A phenylalanine on a helix marks this site on a bacterial plasmid stabilization system protein, with loops and strands lying nearby. The binder is a nanobody whose binding loops are CDR1, CDR2 and CDR3. All structures here are models, and every outcome is computed from them rather than measured.

Target: MNYTIKLTKRAEKFIDEAGAKVKKQIDDSFIDMLKFYDGTLDHVPDIRLVYGKYEGKILRLRTGKFRILFKIEKNKFVIIVIDIDSRKDVYKKR

Starting nanobody: QVQLVESGGGLVQAGGSLRLSCAVSGRTDDIFLVGWFRQAPGKEREFVATISWKEVFRLYADSVKGRFTISRDTAKNMVFLQMNSLKIEDTALYYCAVADYRRSGGGRRPSDYAYWGQGTQVTVSS

Folding the sequences together gives this model.
């Protein structure tokens, strides 16, 4: 794989506080991101635009119960994971 | 917006080859995928292949794996479908389509794509 993943302090904190099952799910999602950008993934990941244009795009991967906010530094072959949060909003019924 | 123009369709005998082209213009920086779909008379539009616009990702329908190759030339904003070992059942109107980052889903359904060309006819004879 040519791409590598780099985490912000915010993303690291989410992972550090997560249990072993959640850590594995996040690792699996990171592998899918790496495979997609290296061209070896066997499906289209659920990547959405959050905002921005051109090389300044901020993207979001929706995977399992998580949303992974990220951007790409193509010149360095780096995926910068900015933040990770839970998709708990789906269960907020009042 | 994005505009798409297909070309390269025609009549070809079974076992032959044909190369389709898709010229892509407009706001191309927002493009996530460029795909090929086909529609035979009386049938629904079906997925053939898709390629990421700026990455190296490719995906094919099982029915065309090993026979068709999708490629791109980003300097010229072109996407190609090389079709080899053509069969009578490959006869269809072939469309190129674009998914931007706001509408990317599984990439295999027509509803995943926001912009469409007018199509180019491919007819395979025995």
């Amino acid at each position: 794989m040519n791409y590598t993943i780099k985490l912000t302090k915010r993303a690291e904190k989410f992972i550090d506080e997560a249990g072993a099952k959640v850590k594995k799910q996040i690792d699996d999602s990171f592998i899918d991101m790496l495979k997609f950008y290296d061209g070896t993934l066997d499906h289209v990941p659920d990547i959405r635009l959050v905002y921005g244009k051109y090389e300044g795009k901020i993207l979001r991967l929706r995977t399992g119960k998580f949303r992974i906010l990220f951007k790409i530094e193509k010149n360095k072959f780096v995926i910068i994971v900015i933040d990770i949060d839970s998709r708990k909003d789906v269960y907020k019924k009042r | 917006q994005v505009q798409l123009v297909e070309s390269g369709g025609g009549l070809v005998q079974a076992g032959g080859s044909l190369r389709l082209s898709c010229a892509v213009s407009g706001r191309t920086d927002d493009i996530f995928l460029v795909g090929w779909f086909r529609q035979a008379p009386g049938k629904e539009r079906e997925f053939v292949a898709t390629i990421s616009w700026k990455e190296v990702f490719r995906l094919y329908a099982d029915s065309v794996k090993g026979r068709f190759t999708i490629s791109r030339d980003t300097a010229k904003n072109m996407v190609f479908l090389q079709m080899n070992s053509l069969k009578i059942e490959d006869t269809a109107l072939y469309y190129c389509a674009v998914a931007d980052y706001r509408r990317s889903g599984g990439g295999r359904r027509p509803s995943d794509y926001a912009y469409w060309g007018q199509g180019t006819q491919v007819t395979v004879s025995s």

Numbering is sequential along each chain and follows no antibody scheme. Swaps are always in the binder. Each variant is built from and compared with the reference, the best design so far.

Which direction does predicted binding move with S52K/E55W/G107A? In CDR2, S52 has no steady contact and E55 rests against target Y37. In CDR3, G107 grazes target V44.

Result: Downward, with no reliable pose. Every swap adds bulk, so crowding is plausible, but none can be singled out.

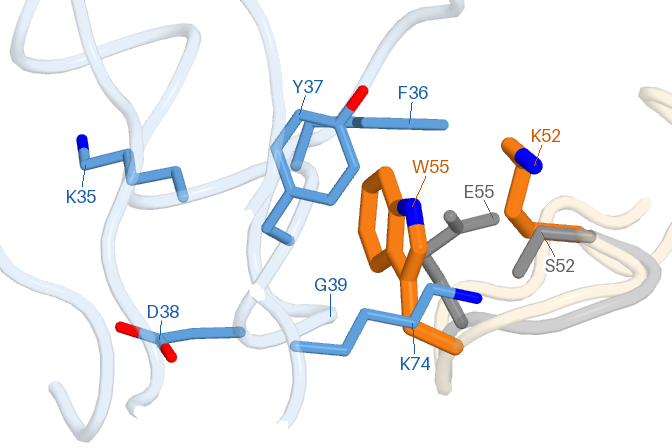
E55W and S52K overlaid on the earlier pose near target F36, Y37 and D38, with old side chains gray, new ones orange and target residues blue. Each close-up shows one of several predicted models, with close polar atoms joined by dashes; a bond that most other predictions lack is treated as absent in the text.

True or false: E55K/L59A/Y101S is predicted to weaken binding. E55 meets target Y37, and binder L59 in CDR2 brushes target D42 and V44. Y101 in CDR3 covers target I47, L49, K57 and L59, with a backbone hydrogen bond to L49.

Result: True, by a wide margin, and no convincing complex forms. Taking a large ring off a mostly hydrophobic patch is a likely cost, though the other swaps may contribute.

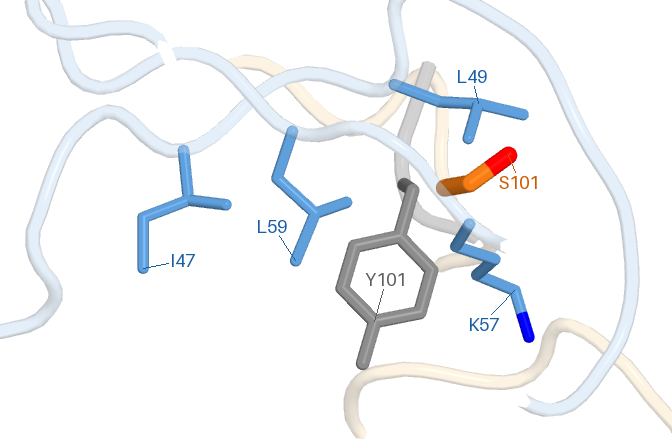
Y101S overlaid on the earlier pose beside target I47, L49, K57 and L59.

How would S52A change modelled engagement with the target? The CDR2 serine has no lasting partner there.

Result: It strengthens engagement greatly, and this variant becomes the reference. A52 lightly touches target F36, and binder L59 now meets target H43. A small nonpolar group probably suits the edge of the phenyl ring better than a hydroxyl, although such modest contacts hardly explain the size of the gain.

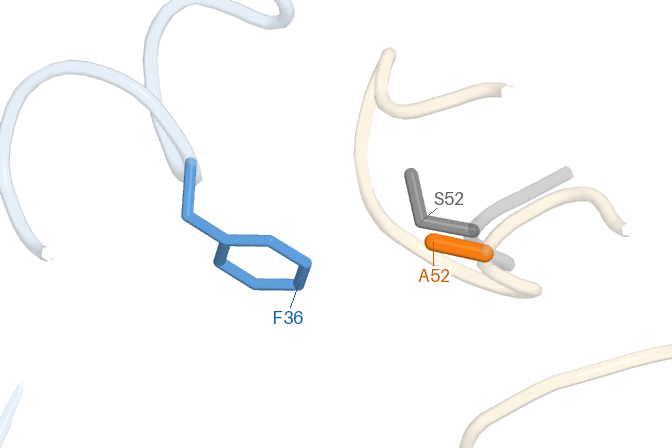
S52A beside target F36.

How does G105S alter predicted recognition of the target? This CDR3 glycine makes no steady contact.

Result: Recognition is essentially unchanged, so the reference keeps glycine. S105 lies against target D46, but an added contact need not bring a benefit.

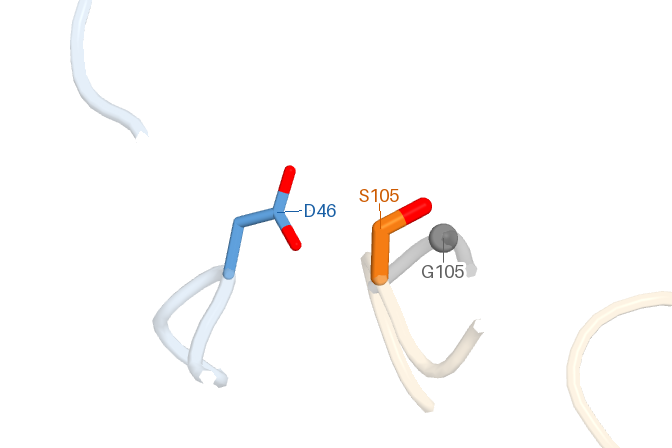
G105S beside target D46.

How does L59Y/Y101F change expected affinity? Binder L59 leans on target D42 and H43. Y101 covers target I47, L49 and L59 and pairs with the L49 backbone.

Result: It probably lowers it sharply, leaving no trustworthy pose. Phenylalanine keeps the ring, so either the lost hydroxyl matters, the tyrosine at binder position 59 fits poorly, or both.

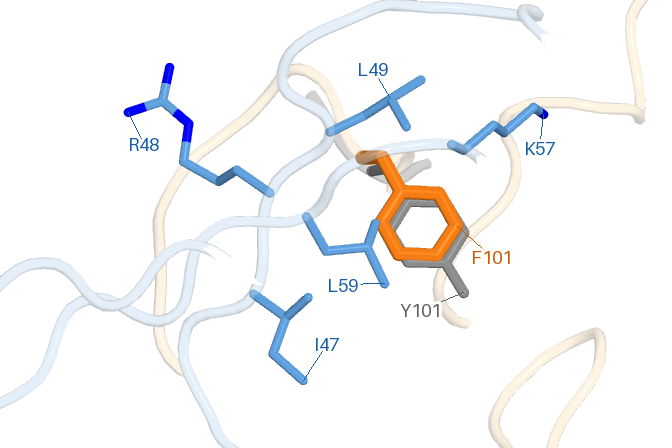
Y101F with target I47, R48, L49, K57 and L59.

Which way does predicted binding move with V56P/R102S/R108T? V56 in CDR2 sits against target D38. In CDR3, R102 skims target R48 and R108 skims target D42.

Result: Upward, and all three swaps enter the reference. P56 spans target Y37, D38 and G39, while A52 settles onto target F36. S102 still skims R48, and T108 has no steady contact. Proline may brace CDR2, and losing R102 may ease repulsion from R48, but the credit cannot be divided.

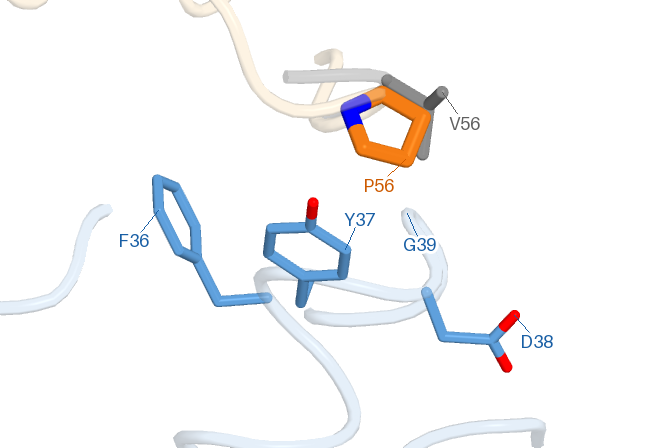
V56P with target F36, Y37, D38 and G39.

True or false: E55I/F57H/S104D makes a weaker binder in the model. E55 lies on target F36 and Y37, F57 in CDR2 nestles among target F36, L41, H43 and V44, and S104 in CDR3 grazes target R48.

Result: True, it becomes much weaker. I55 keeps the same partners, and H57 hydrogen-bonds to the backbone of target L41 and H43. D104 forms salt bridges with target R48, R60 and R62 but approaches the like-charged D46. Meanwhile A52 leaves F36, P56 leaves Y37, and binder D29 loses its backbone bond to target K57. The new polar contacts apparently fail to repay the disturbed fit.

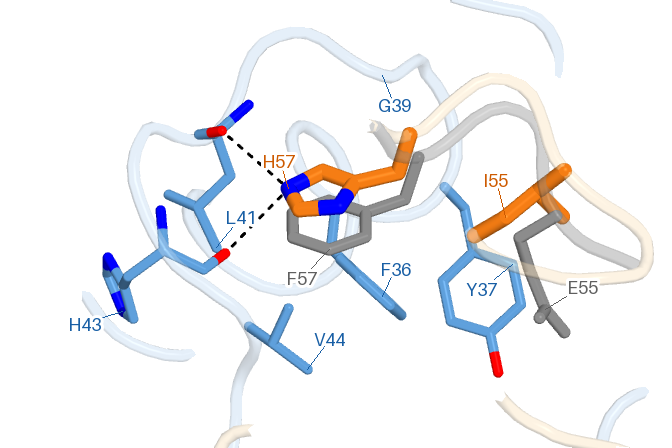
F57H and E55I with target F36, Y37, L41, H43 and V44.

How would D29S/T50Y/R103L change predicted engagement? D29 in CDR1 bonds through its backbone to target K57, and T50 in CDR2 has no steady contact. R103 in CDR3 hydrogen-bonds to the backbone of target P45 and I47. It also lies against target R48, despite their like charges, and bonds to it through its own backbone.

Result: It weakens engagement greatly, and no dependable pose emerges. Leucine cannot supply arginine's side-chain hydrogen bonds, while a bulky Y50 could also disturb the nanobody itself.

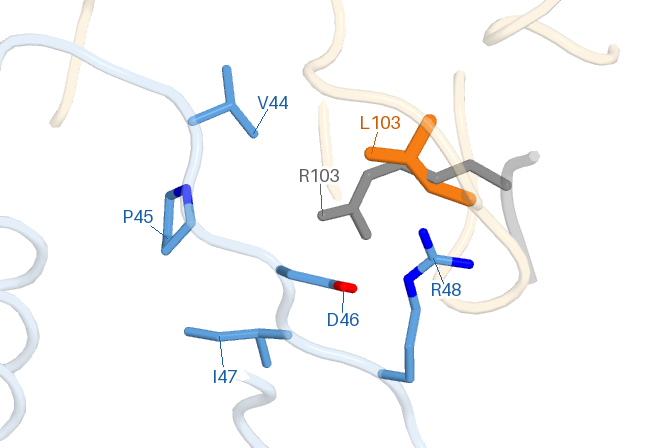
R103L overlaid on the earlier pose along target P45, D46, I47 and R48.

How does D30T/L33P/T50S alter modelled recognition? In CDR1, D30 lightly touches target L49 and K57, and L33 rests on target V44. T50 has no regular partner.

Result: Recognition worsens severely, with no credible placement of the binder. Proline may distort CDR1 and remove hydrophobic cover from V44, though its effect is not isolated.

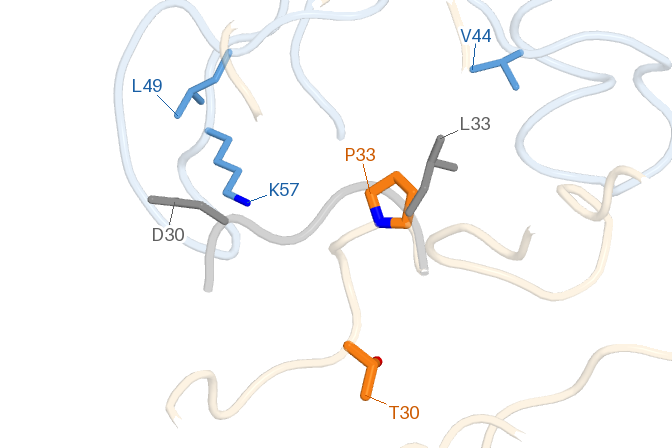
L33P and D30T overlaid on the earlier pose near target V44, L49 and K57.

How does F57Q/Y101E/S102W change expected affinity? F57 sits among target F36, L41, H43 and V44. Y101 covers target I47, R48, L49 and L59, and S102 brushes R48.

Result: It probably lowers it greatly. The pose shifts: Q57 bonds to the backbone of target T40 and L41 but leaves H43 and V44, E101 forms a salt bridge with R48, and W102 lies along target V44, P45 and D46. Contacts from binder D29, A52 and P56 are lost. These polar replacements seem poor substitutes for aromatic packing, though the tryptophan may also drive the shift.

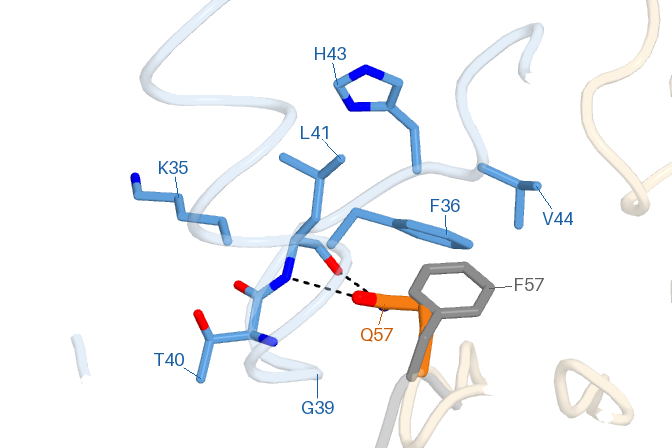
F57Q with target F36, G39, T40, L41, H43 and V44.

Which direction does computed binding move with P56I/L59K? P56 spans target Y37, D38 and G39, and binder L59 rests on target H43.

Result: Steeply downward. I56 loses Y37, the new lysine trades packing on H43 for a hydrogen bond to the backbone of target D42, and A52 comes off target F36. CDR2 may be seated less snugly, through either swap or both.

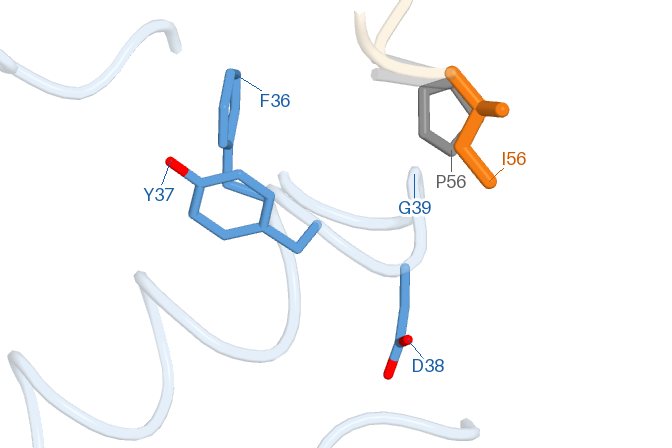
P56I with target F36, Y37, D38 and G39.

True or false: E55N/A114D is predicted to weaken binding. E55 lies against target F36 and Y37, while A114 in CDR3 has no steady contact.

Result: False, it becomes a stronger binder, and both swaps join the reference. N55 keeps the same partners, and D114 makes no steady contact. Binder D29 regains contacts it had at the start, a salt bridge to target K57 and a hydrogen bond to the target Y54 backbone, while P56 releases Y37 and G39. A shorter, neutral side chain may suit the aromatic pair, but an indirect effect of D114 is also possible.

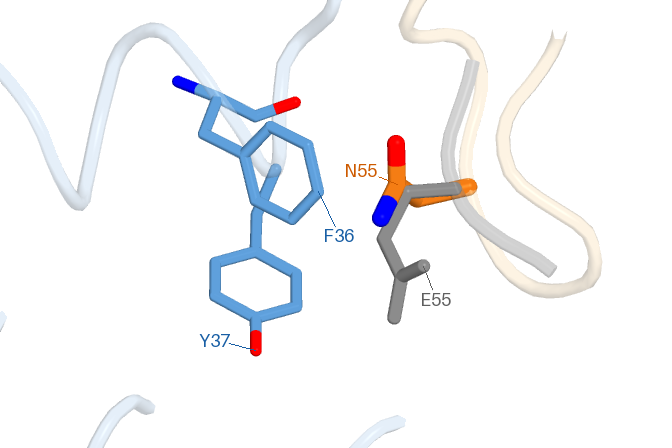
E55N beside target F36 and Y37.

How would Y101D change modelled engagement? The tyrosine lies across target I47, R48, L49, K57 and L59.

Result: It weakens engagement. D101 touches L49 and bonds to its backbone, and both D101 and binder D30 form salt bridges with target K57. However, most of the ring's packing disappears, and R103 loses its hydrogen bonds to target P45, I47 and R48. Tyrosine probably both covers this patch and helps position CDR3.

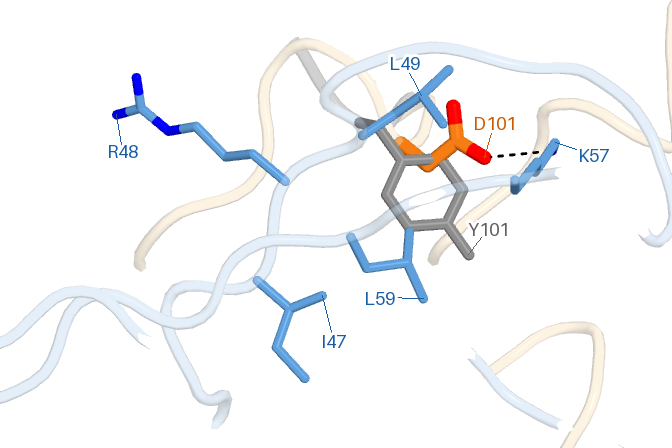
Y101D with target I47, R48, L49, K57 and L59.

How does D29Y alter predicted recognition? D29 touches target Y54 and hydrogen-bonds to its backbone, while holding target K57 through a salt bridge and a backbone bond.

Result: Recognition worsens. Y29 retains the packing on Y54 and the backbone bond to K57, but loses the salt bridge and the bond to Y54. The carboxylate therefore seems more useful here than a ring.

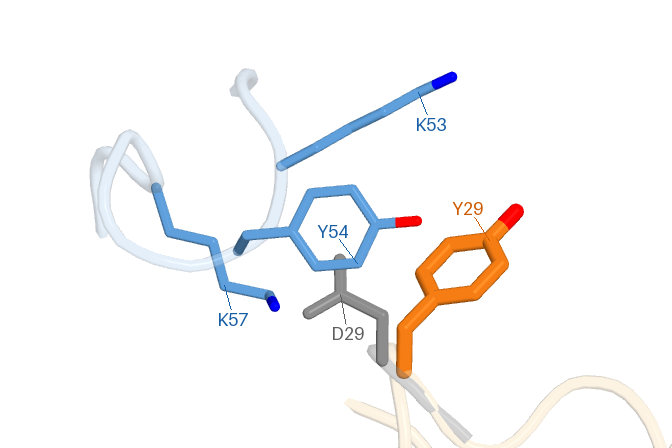
D29Y with target K53, Y54 and K57.

How does N55E/P56G change expected affinity? N55 rests on target F36 and Y37, and P56 on target D38.

Result: It probably lowers it a great deal, and no reliable pose remains. Earlier references docked with E55, so suspicion falls on glycine loosening CDR2, although that swap is not tested alone.

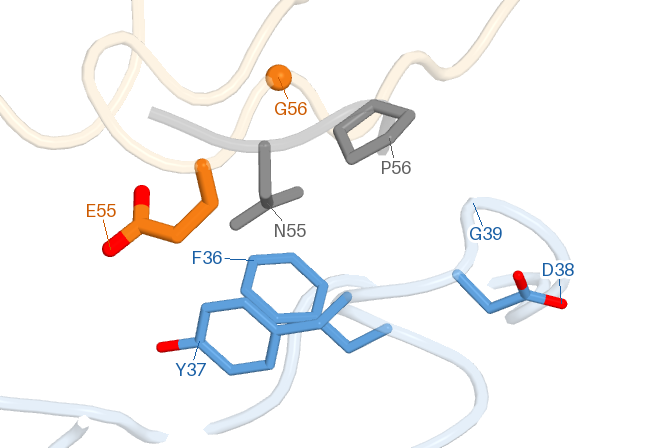
N55E and P56G overlaid on the earlier pose near target F36, Y37, D38 and G39.

Which way does predicted binding move with N55P/R103L? N55 meets target F36 and Y37, while R103 lies against target R48 and hydrogen-bonds along target P45, I47 and R48.

Result: Downward. P55 keeps the aromatic partners, but L103 makes no steady contact. Binder K54 also loses a backbone bond to target K74, and binder L59 leaves target D42. Losing the arginine's bonds is a likely cause, though proline may contribute.

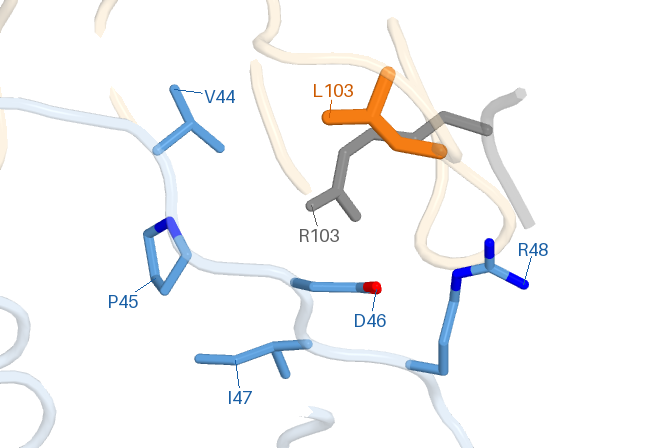
R103L along target V44, P45, D46, I47 and R48.

The best design overall carries S52A/E55N/V56P/R102S/R108T/A114D. It is predicted to bind far better than the starting nanobody, with a confidently modelled interface.

Final nanobody: QVQLVESGGGLVQAGGSLRLSCAVSGRTDDIFLVGWFRQAPGKEREFVATIAWKNPFRLYADSVKGRFTISRDTAKNMVFLQMNSLKIEDTALYYCAVADYSRSGGGTRPSDYDYWGQGTQVTVSS

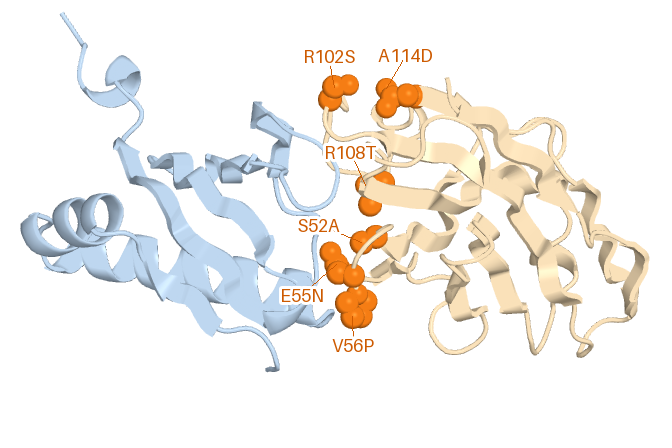
The whole final complex, with the target pale blue, the binder pale orange and side chains that differ from the start as orange spheres.

The predictions favor nonpolar cover over target F36 and V44, supplied by binder F32, L33, F57 and a small alanine at 52. Beside target F36, Y37 and D38 they favor N55 and P56, and beside target D42 they favor keeping binder L59, although these preferences come from combined swaps.

Along the target's strands, they favor tyrosine at binder position 101 over target I47, L49 and L59, with arginine at 103 bonding to the backbone of target P45 and I47. Binder position 29 does best with aspartate facing target Y54 and K57.

They disfavor trading the rings at binder positions 57 and 101 for polar side chains, even when new hydrogen bonds or salt bridges appear. Variants with bulk at 52, glycine at 56 or proline at 33 also fare poorly, though none of those swaps is tested alone.